# Designing a minibinder against a bacterial TIR domain

The target is a TIR domain-containing protein from the Terrabacteria group, and the sequence used here may represent just one domain of it. The site combines helical residues, among them target Q12, S16, Q19, Q20, N23 and Y145, with loop segments at target I32 to N34 and H100 to R105.

Target sequence: MARRVFFSFHYQLDASRVQQIKNMGIVEGQRIVNSNEWETVKRQGDAAIQRWIDDAMKYTSCTIVLVGPQTADRKWVQYEIQHSFDKKRPIFGIYIDQLHDLRGRTTVRGKNPFSRWTIGEGANLKRLDTIIPGYDPNTSWQTPYKVILTNLEDWIEDAVRRGGVYHV

Starting binder sequence: QKKYSKEEAVKIIIELLQKIIKSKSDDEYNKYFFKLMDVLDEANLQYFFNKIFDYWKENGEDFNSGYFSDDDLSKLLFEYE

The binder has 81 residues. The end of its first helix meets the target's H100 to R105 loop, while its second and third helices cover most of the site. All structures and outcomes here are computational predictions, and none has been measured by experiment. Each mutant is made from the best design so far, the incumbent, and is compared with it.

## Mutant 1: I21->Q

With I21->Q in helix 1, the modelled interaction gets stronger, and the mutant becomes the incumbent. Binder I21 hydrogen-bonds to target R103 through its backbone, whereas the glutamine only grazes target L102 and R103. A polar side chain may be more comfortable beside an arginine, but the contacts do not explain the gain.

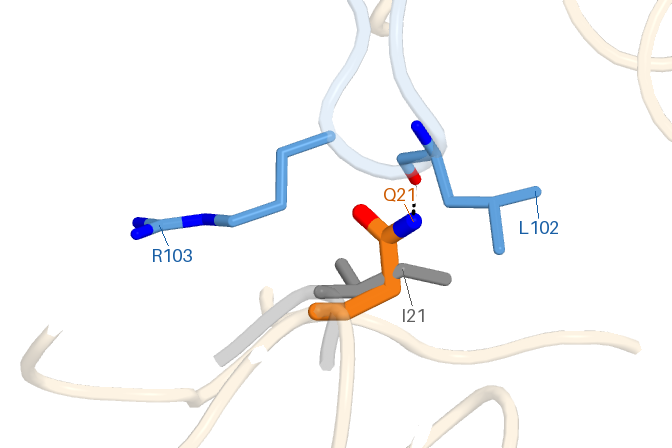
Binder I21->Q, with the old side chain in gray, the new one in orange, and target L102 and R103 in blue. In every panel, a dashed line is a polar contact in that particular model; some don't hold up in repeat predictions, and the text doesn't count them.

## Mutant 2: Y29->Q

Y29->Q in helix 2 ranks far worse and is discarded. Binder Y29 lies against target S16, D101, L102 and R103, hydrogen-bonding to S16 and to the backbone of L102. The mutant cannot be placed reliably on the target. Glutamine can also form hydrogen bonds, so what is missing is probably the ring's reach and broad surface.

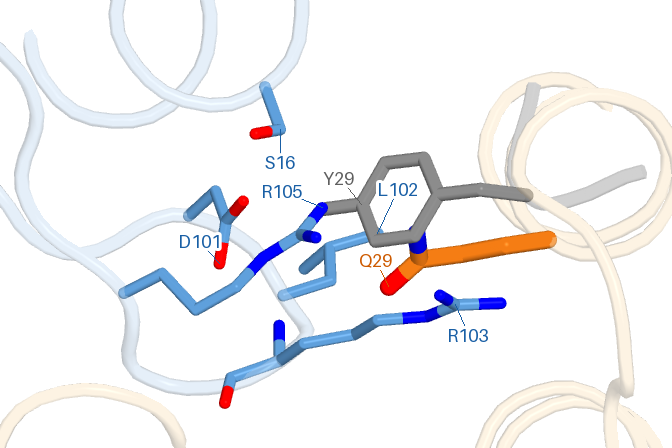
Binder Y29->Q beside target S16, D101, L102, R103 and R105.

## Mutant 3: N30->D/N50->T/K57->Q

N30->D/N50->T/K57->Q scores below the incumbent and is not kept. In helix 2, binder N30 hydrogen-bonds to the backbone of target Q12. In helix 3, binder N50 bonds to target Y145 and the Q20 backbone, while binder K57 only brushes the target.

No dependable model of the new complex emerges. Aspartate lacks asparagine's hydrogen-bond donor and threonine has a shorter reach, so either could be responsible.

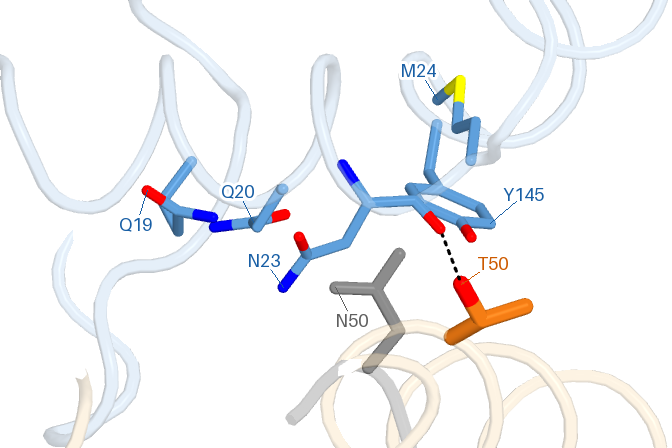
Binder N50->T among target Q19, Q20, N23, M24 and Y145.

## Mutant 4: D26->V/F33->T

Predicted affinity is lower for D26->V/F33->T, both in helix 2, so the incumbent stays. Binder D26 forms a salt bridge with target R105, but the valine merely skims target L13. Binder F33 covers target A15, S16 and L102, of which threonine retains only L102. Binder F49 picks up contact with target S16, apparently too little to offset the lost charge and aromatic surface.

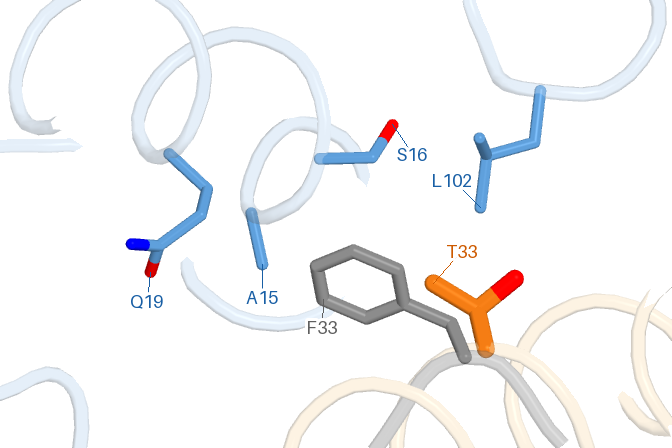
Binder F33->T facing target A15, S16, Q19 and L102.

## Mutant 5: K11->E/N50->T/F53->T

K11->E/N50->T/F53->T is expected to be a weaker binder and is set aside. Binder K11, in helix 1, has no consistent contact with the target. In helix 3, binder N50 makes the hydrogen bonds described above, and binder F53 rests on target Q20, D101 and L102. The mutant's placement is uncertain, but shortening these neighboring interface side chains is the likelier cause.

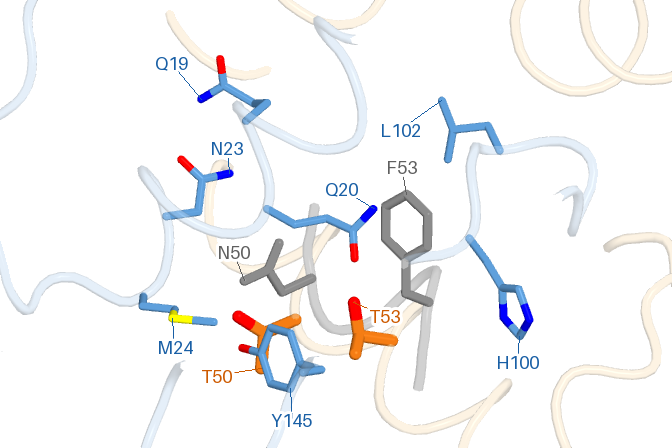
Binder N50->T/F53->T, laid onto the earlier design's pose, near target Q20, N23, H100, L102 and Y145.

## Mutant 6: Y29->M/N50->H/W56->V

The combination Y29->M/N50->H/W56->V ranks worse and is dropped. It removes the ring and hydroxyl of binder Y29, replaces the amide of binder N50 with a bulkier ring, and shrinks binder W56, which lies in helix 3 against target L102 and G104. Without a trustworthy structure or separate mutants, the loss cannot be assigned to any one change.

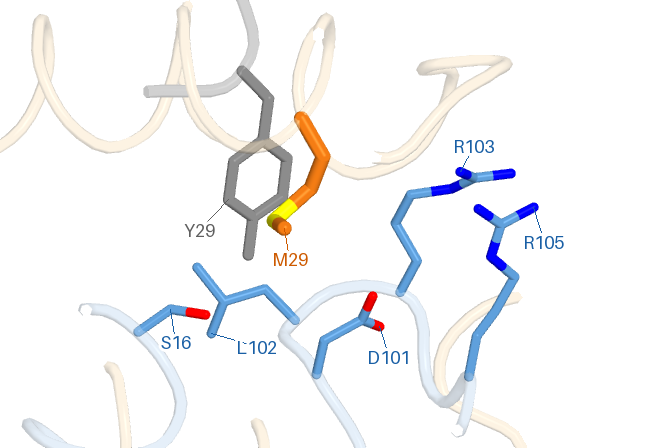
Binder Y29->M beside target S16, D101, L102, R103 and R105.

## Mutant 7: F49->Y/W56->Q

F49->Y/W56->Q, both in helix 3, scores far above the incumbent and replaces it. Binder Y49 keeps the phenylalanine's packing against target Q19, Q20 and L102 and adds a hydrogen bond to the backbone of target S16. Binder Q56 trades the tryptophan's packing for a hydrogen bond to the backbone of target L102.

Elsewhere, binder D27 and Q46 gain hydrogen bonds to target Q12 and N23 respectively, and binder F33 loses touch with target L102. Pairing exposed backbone groups with polar side chains plausibly explains the gain, although neither mutation is tested alone.

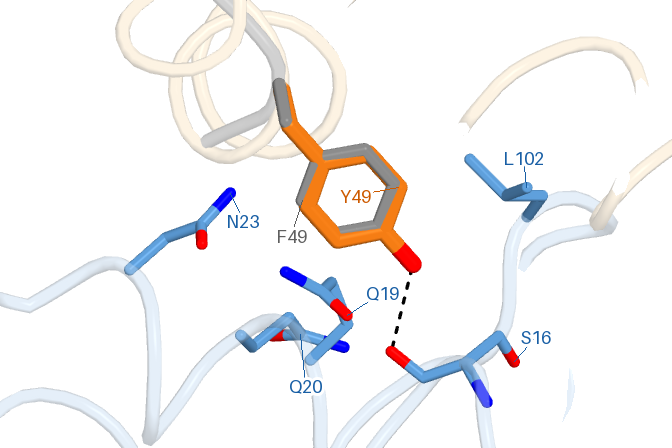
Binder F49->Y with target S16, Q19, Q20, N23 and L102.

## Mutant 8: Q46->D/K57->Q/F63->Y

Predicted affinity is higher with Q46->D/K57->Q/F63->Y, and these helix 3 mutations are carried forward. Binder D46 keeps a backbone hydrogen bond to target N23 but loses the glutamine's side-chain bond. Binder position 57 stays peripheral, grazing target H100 instead of T143. Binder Y63 exchanges packing against target H100 for a hydrogen bond to the L102 backbone.

Binder F33 and L36 also settle against target L102, and binder Y49 reaches target N23. The new hydroxyl may contribute, but the credit belongs to the set.

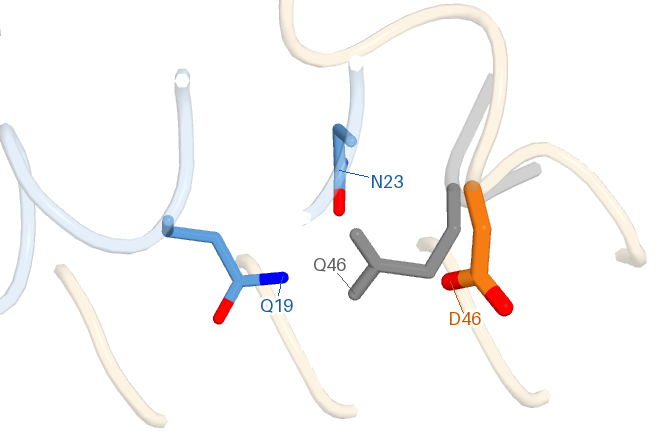
Binder Q46->D next to target Q19 and N23.

## Mutant 9: M37->F

M37->F in helix 2 makes the modelled interaction far weaker, and methionine is retained. Binder M37 touches target Q19, and the phenylalanine extends to target I32 and N34 as well. Other contacts appear, including a salt bridge from binder D26 to target R105. However, binder Q21 stops packing against target R103, and binder D26 and D27 lose contacts with target Q12. The rigid ring may disturb the seating of the helix, so that more local contact brings a poorer overall fit.

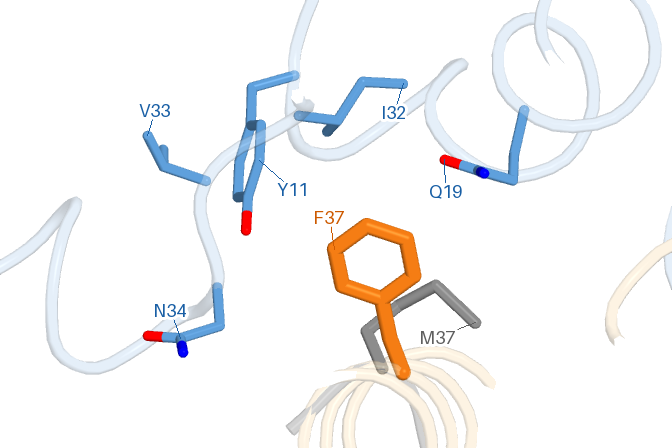
Binder M37->F, with the old binder laid onto the new pose, near target Y11, Q19, I32, V33 and N34.

## Mutant 10: D41->Q/F53->T

D41->Q/F53->T scores far below the incumbent and is rejected. Binder position 41, in helix 2, makes no lasting contact in either form. Binder F53 spans target Q20, H100, D101 and L102, whereas threonine reaches only Q20. Losing this bridge between the target's helix and loop is the probable cause.

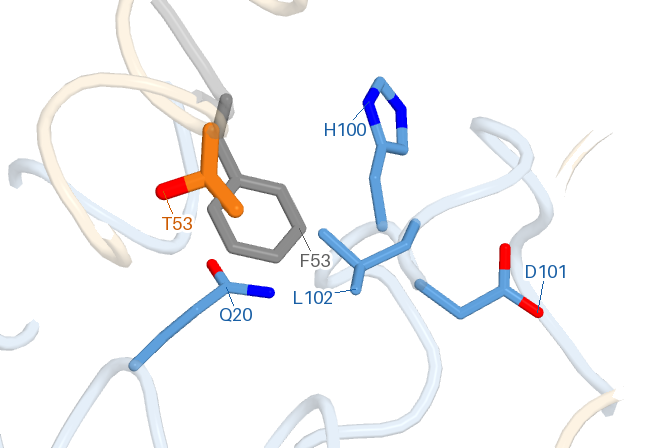
Binder F53->T opposite target Q20, H100, D101 and L102.

## Mutant 11: D26->F/F34->K/F53->L

D26->F/F34->K/F53->L is expected to be a much weaker binder, leaving the incumbent in place. Binder D26 sits against target Q12, and binder F34, also in helix 2, covers target Y11, I32, V33 and N34. The mutant yields no reliable arrangement to inspect. A charge on that largely nonpolar patch, added bulk at binder position 26 and loss of the binder F53 ring could each contribute.

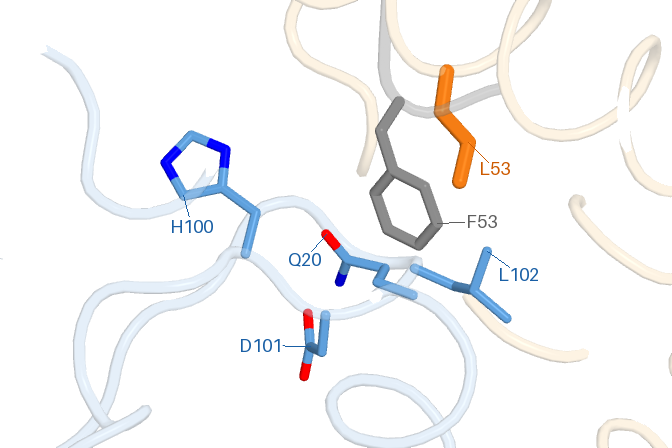
Binder F53->L, laid onto the earlier design's pose, with target Q20, H100, D101 and L102.

## Mutant 12: Q21->V/M37->F/N50->T

With Q21->V/M37->F/N50->T, predicted affinity is lower, and none of the mutations is kept. By now binder Q21 hydrogen-bonds to the backbone of target L102 and leans on target R103; valine preserves only the bond from its own backbone to R103. Binder F37 again spreads toward target I32 to N34, and binder D26 and D27 again lose contacts with target Q12. Binder T50 bonds to the backbone of target N23 but gives up Q20 and Y145. Only M37->F has been seen to lower the ranking alone.

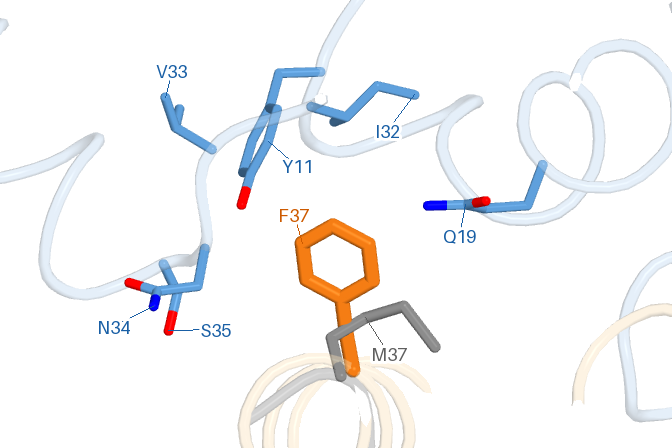
Binder M37->F, with the old binder laid onto the new pose, near target Y11, Q19 and I32 to S35.

## Mutant 13: L36->F

L36->F in helix 2 ranks far worse, so leucine stays. Both side chains contact target L102, but in the mutant binder Q21 loses its bond to the L102 backbone and its packing against target R103. Binder D26 also comes away from target Q12. The larger ring probably crowds a space that leucine already fills.

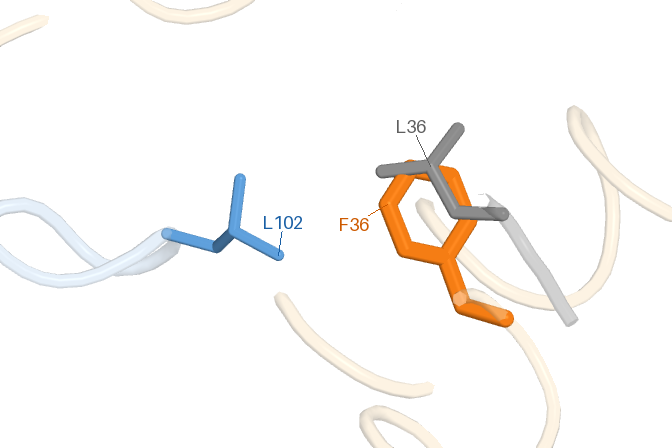
Binder L36->F against target L102.

## Mutant 14: I52->Y/F53->V

The modelled interaction gets weaker with I52->Y/F53->V in helix 3, and the pair is discarded. Binder Y52 presses on target L102, which the isoleucine scarcely reaches, but binder V53 keeps only target Q20. Binder L36 loses target L102, and binder D46 and Y49 lose contacts with target N23. A ring at the adjacent position apparently cannot stand in for binder F53.

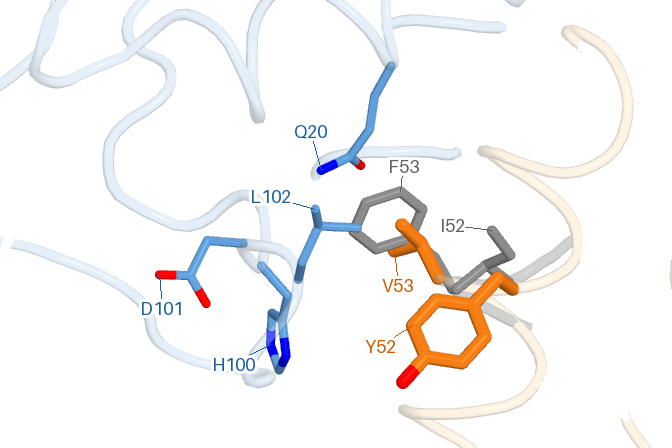
Binder I52->Y/F53->V with target Q20, H100, D101 and L102.

## Mutant 15: F33->V/Y49->Q

F33->V/Y49->Q scores far below the incumbent and is not adopted. Binder F33 covers target A15, S16, Q19 and L102, while valine touches only L102. Binder Q49 gives up the tyrosine's packing and its bond to target S16, making just a backbone hydrogen bond to target N23. The whole binder shifts, suggesting that one or both rings help to seat it.

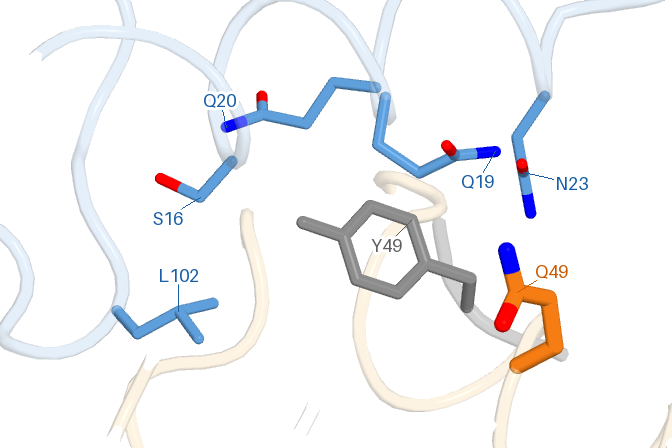
Binder Y49->Q among target S16, Q19, Q20, N23 and L102.

## What the predictions favor

The best design is mutant 8, which carries I21->Q/Q46->D/F49->Y/W56->Q/K57->Q/F63->Y. It ranks far better than the start, and its interface is predicted with confidence.

Final binder sequence: QKKYSKEEAVKIIIELLQKIQKSKSDDEYNKYFFKLMDVLDEANLDYFYNKIFDYQQENGEDYNSGYFSDDDLSKLLFEYE

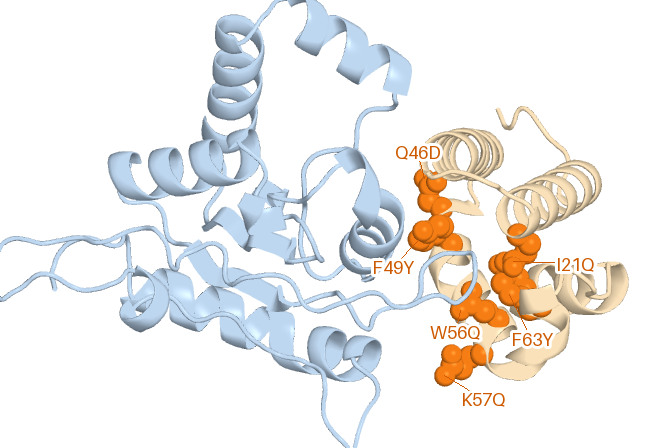
The whole final complex, with the target in pale blue, the binder in pale orange and the side chains that differ from the start as orange spheres.

The predictions favor a binder that surrounds target L102 with aromatic rings that also reach the helix bearing target S16, Q19 and Q20. Binder Y29, F33, Y49 and F53 do this, supported by aliphatic I20 and L36, while binder F34 covers the patch around target Y11 and I32.

Around that core, the models favor polar side chains that can bond to the target's backbone: amides at binder positions 21, 30, 50 and 56, and tyrosines at 29, 49 and 63. Much of this evidence comes from combined mutations, so individual contributions remain uncertain. The changes to avoid are replacing the core rings with smaller side chains and putting phenylalanine at binder positions 36 or 37, where leucine and methionine are predicted to fit much better.